Replacements in a minibinder against a Corynebacterium ImmA/IrrE family metallo-endopeptidase

The starting design is an 82-residue minibinder whose helices and loops spread across an ImmA/IrrE family metallo-endopeptidase from Corynebacterium. Every structure and outcome here comes from computation, and none is measured in an assay.

Target sequence: MLTIDNLEDLAISLGVTLCTHVGGKKGLWNTPRRAISIRRGLHPVAHLCTLAHEVGHAALGHDSAAVGWWRAKQELAANRWAARQLITIEEYAAAERVHPSLSGVAHELGVTVFMVEAWQEMYQSGTYARFLMDA

Starting design: SEREAMLARLRELRDRYIDSALFPRVPGLIELSDDEFRAWAREAGYPEEFFDEESDDEYLRTLTDDELRAYLDEIERLAAAQ

In silico complex, binder last:
Amino acid sequence: MLTIDNLEDLAISLGVTLCTHVGGKKGLWNTPRRAISIRRGLHPVAHLCTLAHEVGHAALGHDSAAVGWWRAKQELAANRWAARQLITIEEYAAAERVHPSLSGVAHELGVTVFMVEAWQEMYQSGTYARFLMDA
Amino acid sequence: SEREAMLARLRELRDRYIDSALFPRVPGLIELSDDEFRAWAREAGYPEEFFDEESDDEYLRTLTDDELRAYLDEIERLAAAQ
């Protein structure tokens, strides 16, 4: 499972500058500066998931100024990217065997329920299963 | 209630320890002031509603009391290791 340190290292390897801020949204991607800002004082699980999402914008080359349908498309892609980084099929299967609820699975995996749902949506859409079958 | 006490303790630990533990080794980290962040965010193309505070306790709300207790125990251990 990836850690905050691993994601920070990945961001640095992508040429991303890391920032912090106080208040407002939990995380932001800044295309002109090629920078990520994470709000100070987030719980570690929220910090991890927020950072993974913003690194997803950087890795996918997203435009922070995108609006409307393009913004929504970018957000979905960043959520899916983060879910792929934070949750392996093996980790998910192990957590699901022990925990019958989404909150239990999320707790075991050290991610938000939203992140587990993003992972499940990706898997159930057939996109993830198609890649696994080609292996 | 026990749940309320656990949430209050997690807030206290967050305010004292967690932020510094998350970023102490990042080379080149930039701590934006409020004015710098607003300019930075506007440059990036974000609308004014992005300055409204977003809740960060969604994760904690999804946990049962037993799960929250286990999470608090882990955070206590992290805080004690500093």

Residues belong to the binder unless marked as the target's. Ile30 and Leu32 pair backbone to backbone with the target strand carrying Leu18 and Thr20. From helix 2, Trp40 lies across target Cys19, Leu28 and their neighbours. Ile18 and Asp19 sit along the target stretch from Arg40 to Pro44, while helices 4 and 5 reach target His43, Val45 and His107. Each trial alters the parent sequence, meaning the best design so far, and is compared with it.

1. If we make Ala44→Gly, do we lose affinity? Prediction: no, affinity is about the same. This helix 2 residue gives up its contact with target Asn30 but keeps its backbone hydrogen bonds to target Ser64 and Ala65. Those bonds need no side chain, which may explain the tolerance. The parent sequence stays.

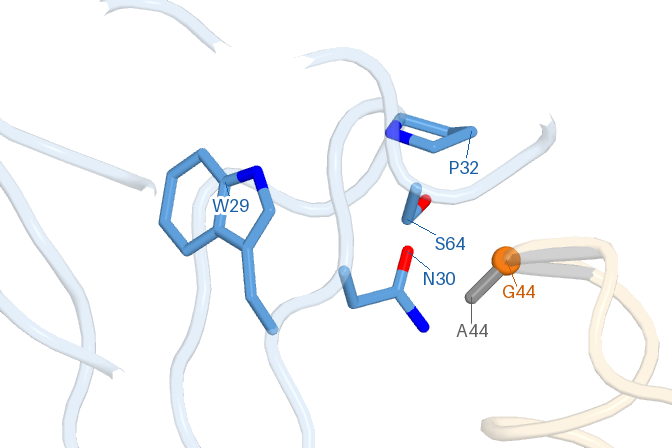
Ala44→Gly near target Asn30 and Ser64, with the old side chain gray, the new one orange and target residues blue. Only one of the repeated predictions is pictured each time, with dashes for its possible hydrogen bonds; some don't hold up in repeat predictions, and the text doesn't count them.

2. Give me a call on Phe23→Val + Glu53→Tyr: keep, cut, or indifferent? Prediction: indifferent; binding is flat. Loop residue 23 moves from target Thr20 and His47 to target Arg40, while Tyr53 stays against target Arg39 and adds a hydrogen bond. Gains and losses may cancel, and neither replacement goes forward.

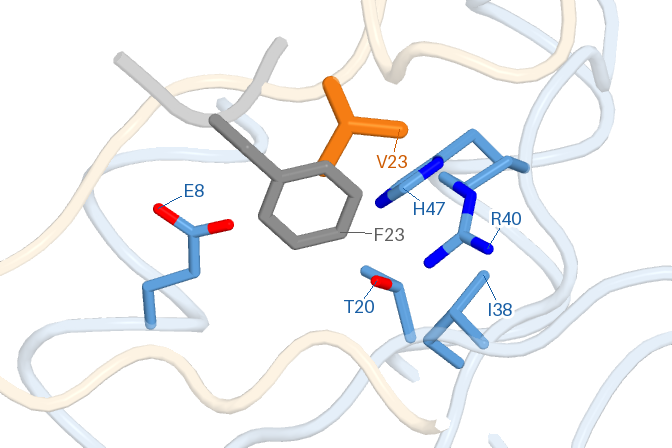
Phe23→Val with target Thr20, Arg40 and His47.

3. Would Leu10→Glu be a gain or a loss for binding? Prediction: neither one. Both side chains only graze target His43 from helix 1, so the new charge probably has little to act on. Leu10 stays.

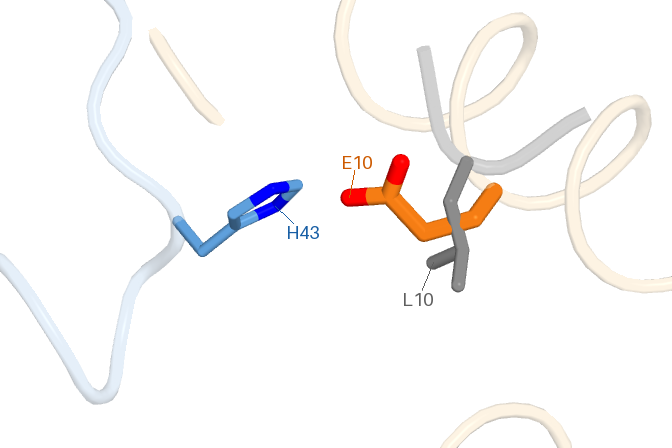
Leu10→Glu with target His43.

4. How would Phe51→His change the binder's engagement with the target? Prediction: it leaves engagement about unchanged. Phe51, in helix 3, merely brushes target Gly24, and histidine finds no steady partner. The ring seems to offer the interface little, and the parent sequence stands.

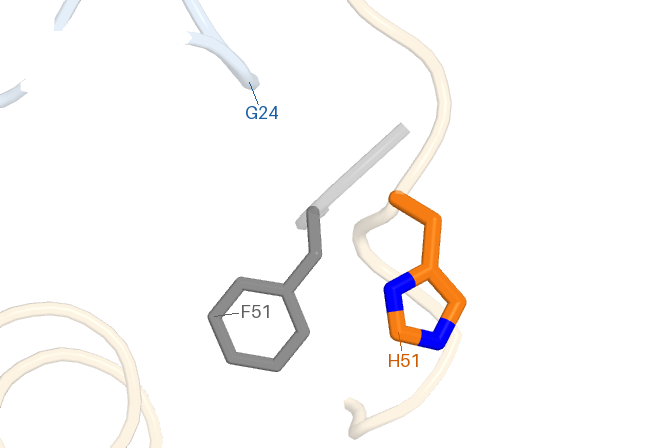
Phe51→His with target Gly24.

5. Does Asp19→Glu compromise binding? Prediction: no, binding is intact. Aspartate forms a salt bridge with target Arg40 and a hydrogen bond to the backbone of target Gly41, and the longer glutamate holds neither. These loop contacts appear dispensable, perhaps because water competes well for them. Asp19 remains.

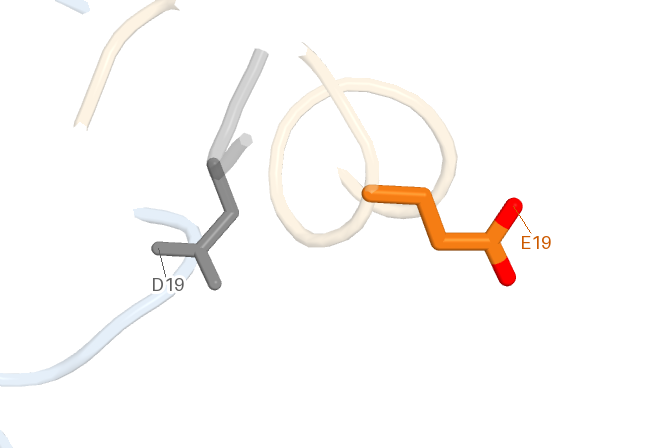
Asp19→Glu, with the old binder laid onto the new pose and no target residue near enough to draw.

6. If we make Phe23→Trp, does affinity fall? Prediction: no, it holds level. The larger ring still meets target Thr20 and His47 and also reaches target Ile38. Extra contact brings no clear benefit here, so we continue with Phe23.

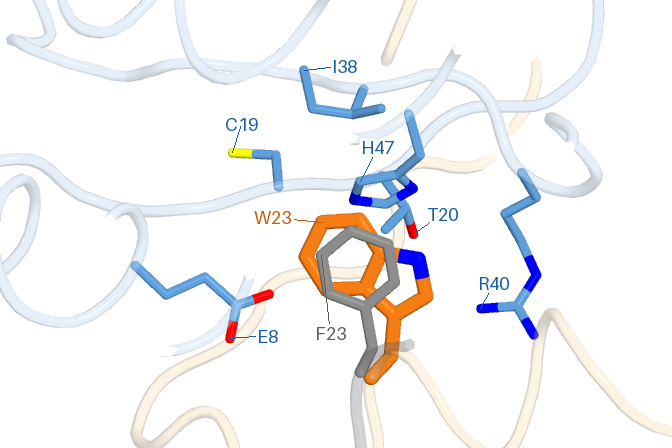
Phe23→Trp with target Thr20, Ile38 and His47.

7. What is your call on Arg14→Gln: keep, cut, or indifferent? Prediction: keep; binding improves. Arginine rests against target Gly41 from helix 1, and glutamine adds a hydrogen bond to that residue's backbone. A neutral amide may also suit the neighbourhood of target Arg40 better than a positive charge. Elsewhere, Tyr59 and Tyr71 gain contact with target His43. Gln14 enters the parent sequence.

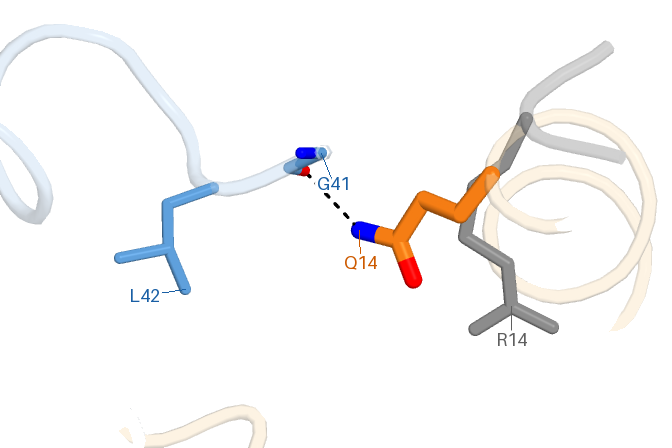
Arg14→Gln with target Gly41 and Leu42, the old binder laid onto the new pose.

8. Would Glu31→Arg + Asp56→Tyr be a gain or a loss? Prediction: a large loss. In the parent sequence, Glu31 forms a salt bridge with target Arg40, and Asp56 only skims target Arg39. The variant cannot be placed reliably, so its contacts are unknown. Repulsion between Arg31 and target Arg40 is plausible, but we cannot separate the replacements, and both are dropped.

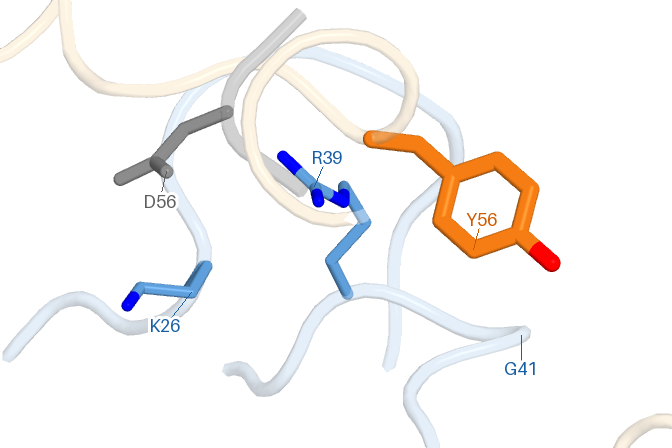
Asp56→Tyr with target Lys26, Arg39 and Gly41, the variant laid onto the earlier design's pose.

9. How would Glu58→Tyr change engagement? Prediction: it weakens engagement. In helix 4, a salt bridge to target Lys26 gives way to simple contact with a neutral ring. The lost charge pairing is a likely cause, and Glu58 stays.

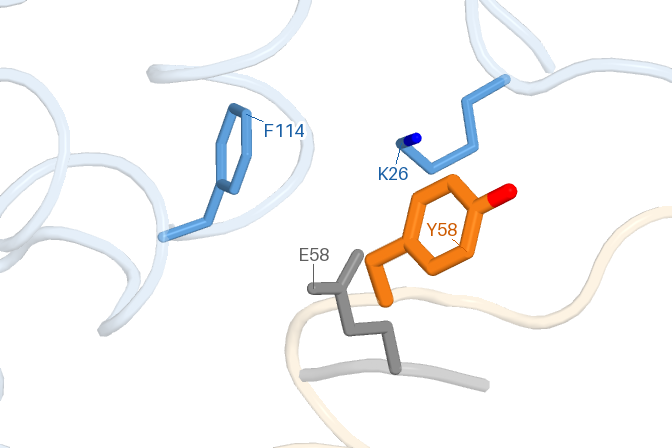
Glu58→Tyr with target Lys26 and Phe114.

10. Does Leu29→Ala compromise binding? Prediction: it doesn't; it strengthens it. Alanine keeps this loop against target Leu18 and Cys19 but releases target Thr20, which Val26 now meets. Pro24 also reaches target Pro44 and His47. A smaller side chain may let the loop settle more comfortably along the strand. Ala29 is carried forward.

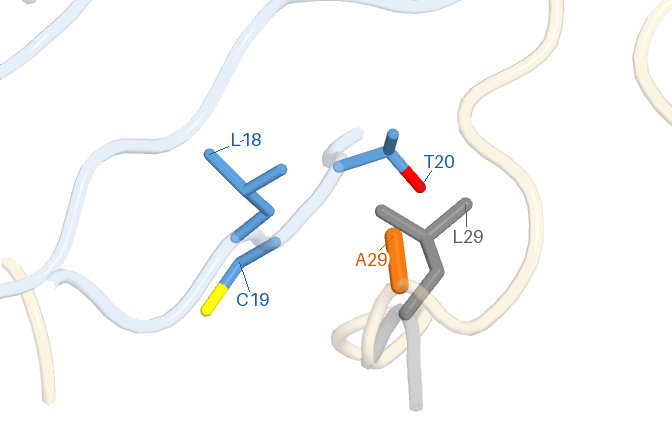
Leu29→Ala with target Leu18, Cys19 and Thr20.

11. If we make Ile18→Gln + Glu58→Met, do we lose affinity? Prediction: yes, affinity falls sharply. Ile18 now lies against target Arg40, whereas glutamine meets target Val22. Methionine gives up the salt bridge to target Lys26 and finds no lasting substitute. Either change could hurt, and neither is kept.

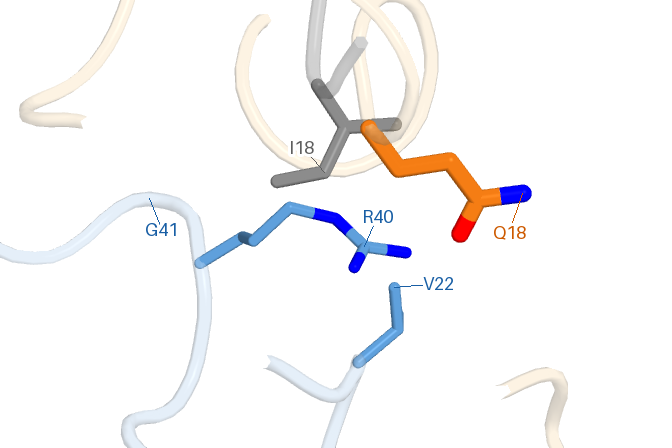
Ile18→Gln with target Val22, Arg40 and Gly41.

12. Give me a call on Gln14→Val + Phe50→Met: keep, cut, or indifferent? Prediction: keep; binding improves. Valine loses the hydrogen bond to target Gly41 and hardly reaches it, so that bond is apparently not essential. In helix 3, flexible methionine meets target Lys25 and Leu28 as the ring did. Ile18 and Phe23 gain backbone hydrogen bonds to target Arg40, which may explain the improvement, though neither replacement can claim it alone. Both join the parent sequence.

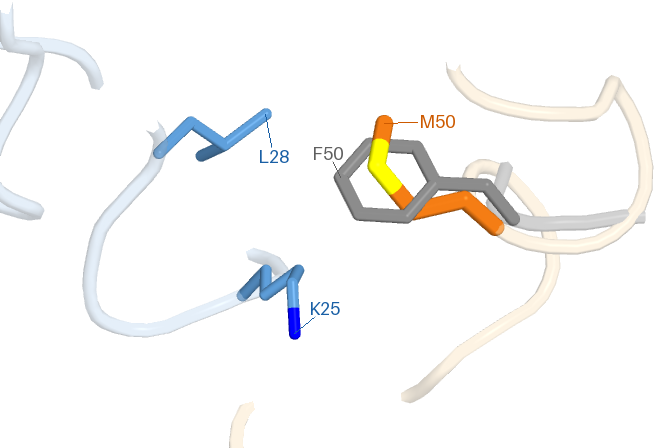
Phe50→Met with target Lys25 and Leu28.

13. Would Ser55→Leu be a gain or a loss? Prediction: neither one. This loop serine hydrogen-bonds to the backbone of target Gly24 and leans on target Arg39, while leucine retains only a faint touch on the arginine. The contacts do not explain why this costs so little. Ser55 stays.

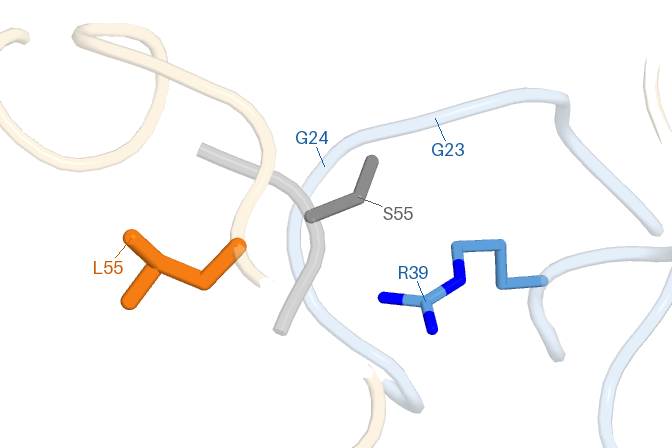
Ser55→Leu with target Gly23, Gly24 and Arg39.

14. How would Phe37→Ser change engagement? Prediction: it weakens engagement. From helix 2, the ring covers target His21 and Leu28, whereas serine scarcely reaches the histidine. A small polar group probably leaves this nonpolar surface poorly covered. We retain Phe37.

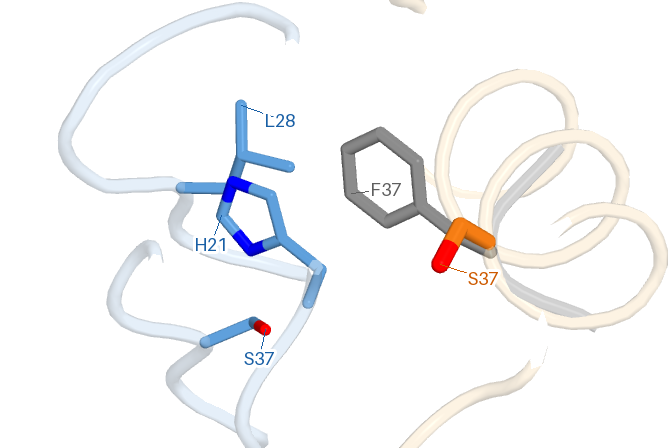
Phe37→Ser with target His21, Leu28 and Ser37.

15. Does Ile18→Gly compromise binding? Prediction: yes, severely. Residue 18 loses both its packing and its backbone hydrogen bond with target Arg40, and Phe23 loses its bond to the same arginine. The branched side chain may hold the loop in a shape that flexible glycine cannot maintain. Ile18 stays.

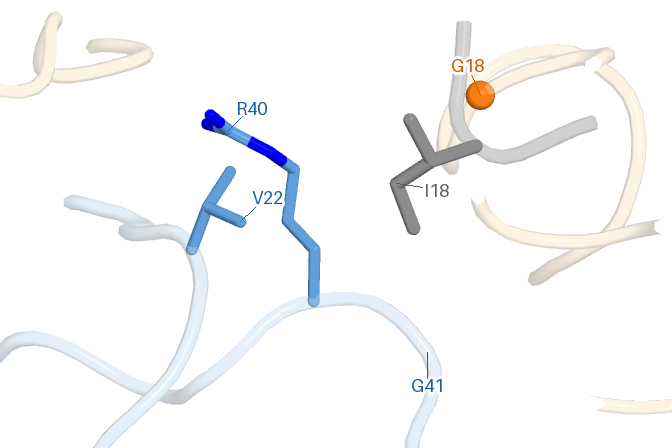
Ile18→Gly with target Val22, Arg40 and Gly41.

16. If we make Ile18→Asp + Ala29→Lys, do we lose affinity? Prediction: yes, affinity falls. Aspartate lets go of target Arg40 despite their opposite charges. Lysine keeps target Leu18, leaves target Cys19 and forms a salt bridge with target Glu8. The binder also shifts, making blame hard to assign, but the new charge pair is evidently not enough. The parent sequence stands.

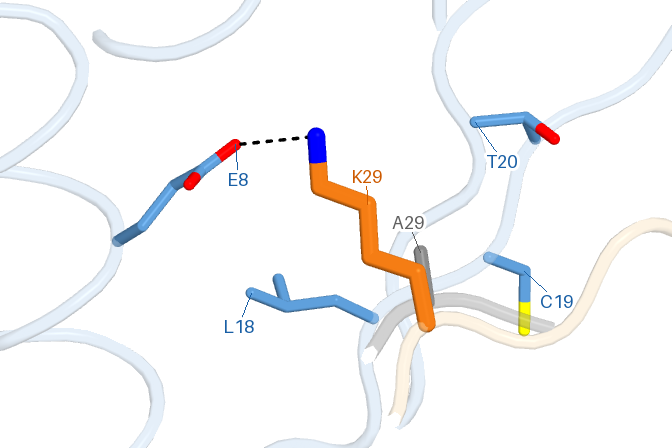
Ala29→Lys with target Glu8, Leu18, Cys19 and Thr20.

17. What is your call on Gly28→Leu + Glu54→Tyr: keep, cut, or indifferent? Prediction: cut; binding worsens greatly. Both original loop residues make only glancing contact. Leucine now reaches target Ile12, while tyrosine meets target Gly23 and hydrogen-bonds to target Arg39. Meanwhile, Trp40 loses target Cys19 and Met50 loses target Leu28. Added bulk at either position may disturb the fit elsewhere.

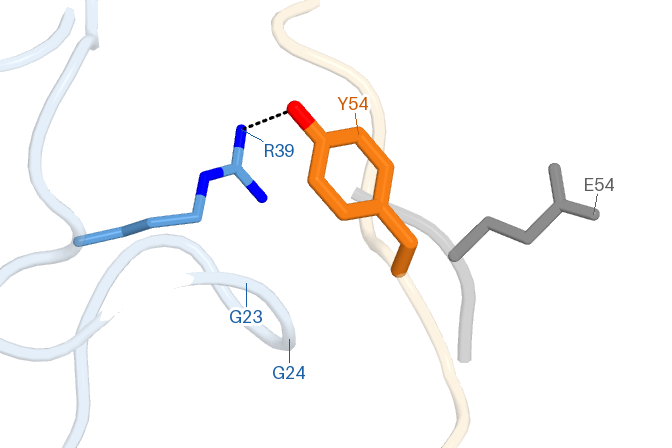
Glu54→Tyr with target Gly23, Gly24 and Arg39.

18. Would Ala29→Tyr be a gain or a loss? Prediction: a large loss. Tyrosine keeps target Leu18 and Cys19, adds target Thr20, and hydrogen-bonds to target Glu8 and His47. Those additions do not explain the result. However, Trp40 loses target Cys19 and Tyr59 loses target Ala46, suggesting that the bulky ring unsettles the wider interface. That fits alanine's advantage over leucine, and Ala29 stays.

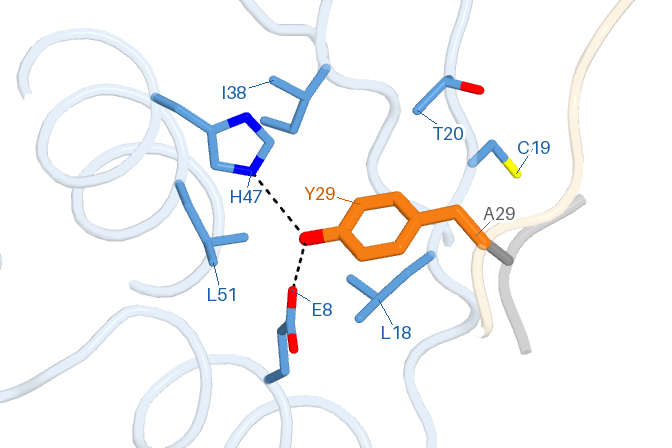
Ala29→Tyr with target Glu8, Leu18, Cys19, Thr20 and His47.

19. How would Gly45→Trp change engagement? Prediction: it weakens engagement. Tryptophan lies against target Ala65, which glycine only brushed, but neighbouring Ala44 loses its backbone hydrogen bond to that residue. Glycine may allow a turn after helix 2 that tryptophan distorts. Gly45 remains.

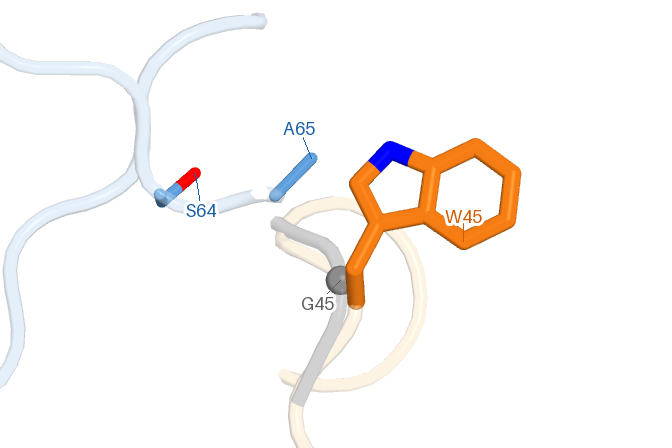
Gly45→Trp with target Ser64 and Ala65.

The best design overall comes from trial 12 and is predicted to bind far better than the starting design. It carries Arg14→Val + Leu29→Ala + Phe50→Met, with position 14 passing through glutamine on the way.

Final design: SEREAMLARLRELVDRYIDSALFPRVPGAIELSDDEFRAWAREAGYPEEMFDEESDDEYLRTLTDDELRAYLDEIERLAAAQ

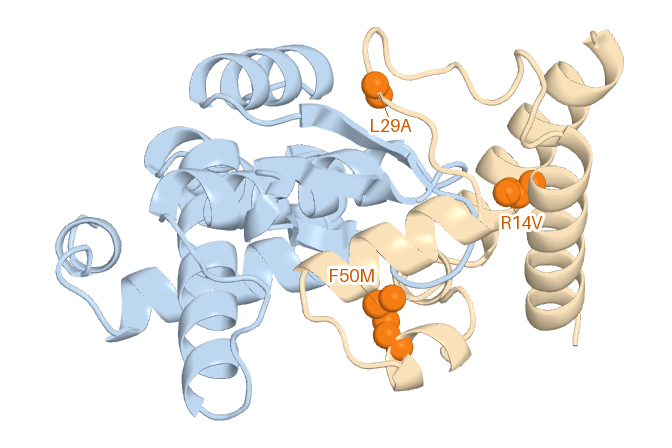
The final complex, with the target pale blue, the binder pale orange and side chains that differ from the start as orange spheres.

So what does this target want from a binder? The predictions favor a loop that follows the target strand from Leu18 to Thr20, with a small side chain at position 29 and backbone pairing through Ile30 and Leu32. They favor branched, nonpolar isoleucine at 18 against target Arg40, a large hydrophobic residue at 37 over target His21 and Leu28, and an acid at 58 facing target Lys26. Trp40 and Tyr59 make broad aromatic contacts in the modelled complex, and Glu43 pairs with target Arg33, though no trial tests them. A neutral residue appears preferable to arginine at 14, while valine there and methionine at 50 are supported only together.

The predictions argue against bulk at 29 or 45, against stripping down the side chains at 18 or 37, and against removing the charge at 58. They also disfavor Glu31→Arg + Asp56→Tyr and Gly28→Leu + Glu54→Tyr, each as a pair. Above all, they favor preserving the fit of the whole interface over adding contacts at a single position.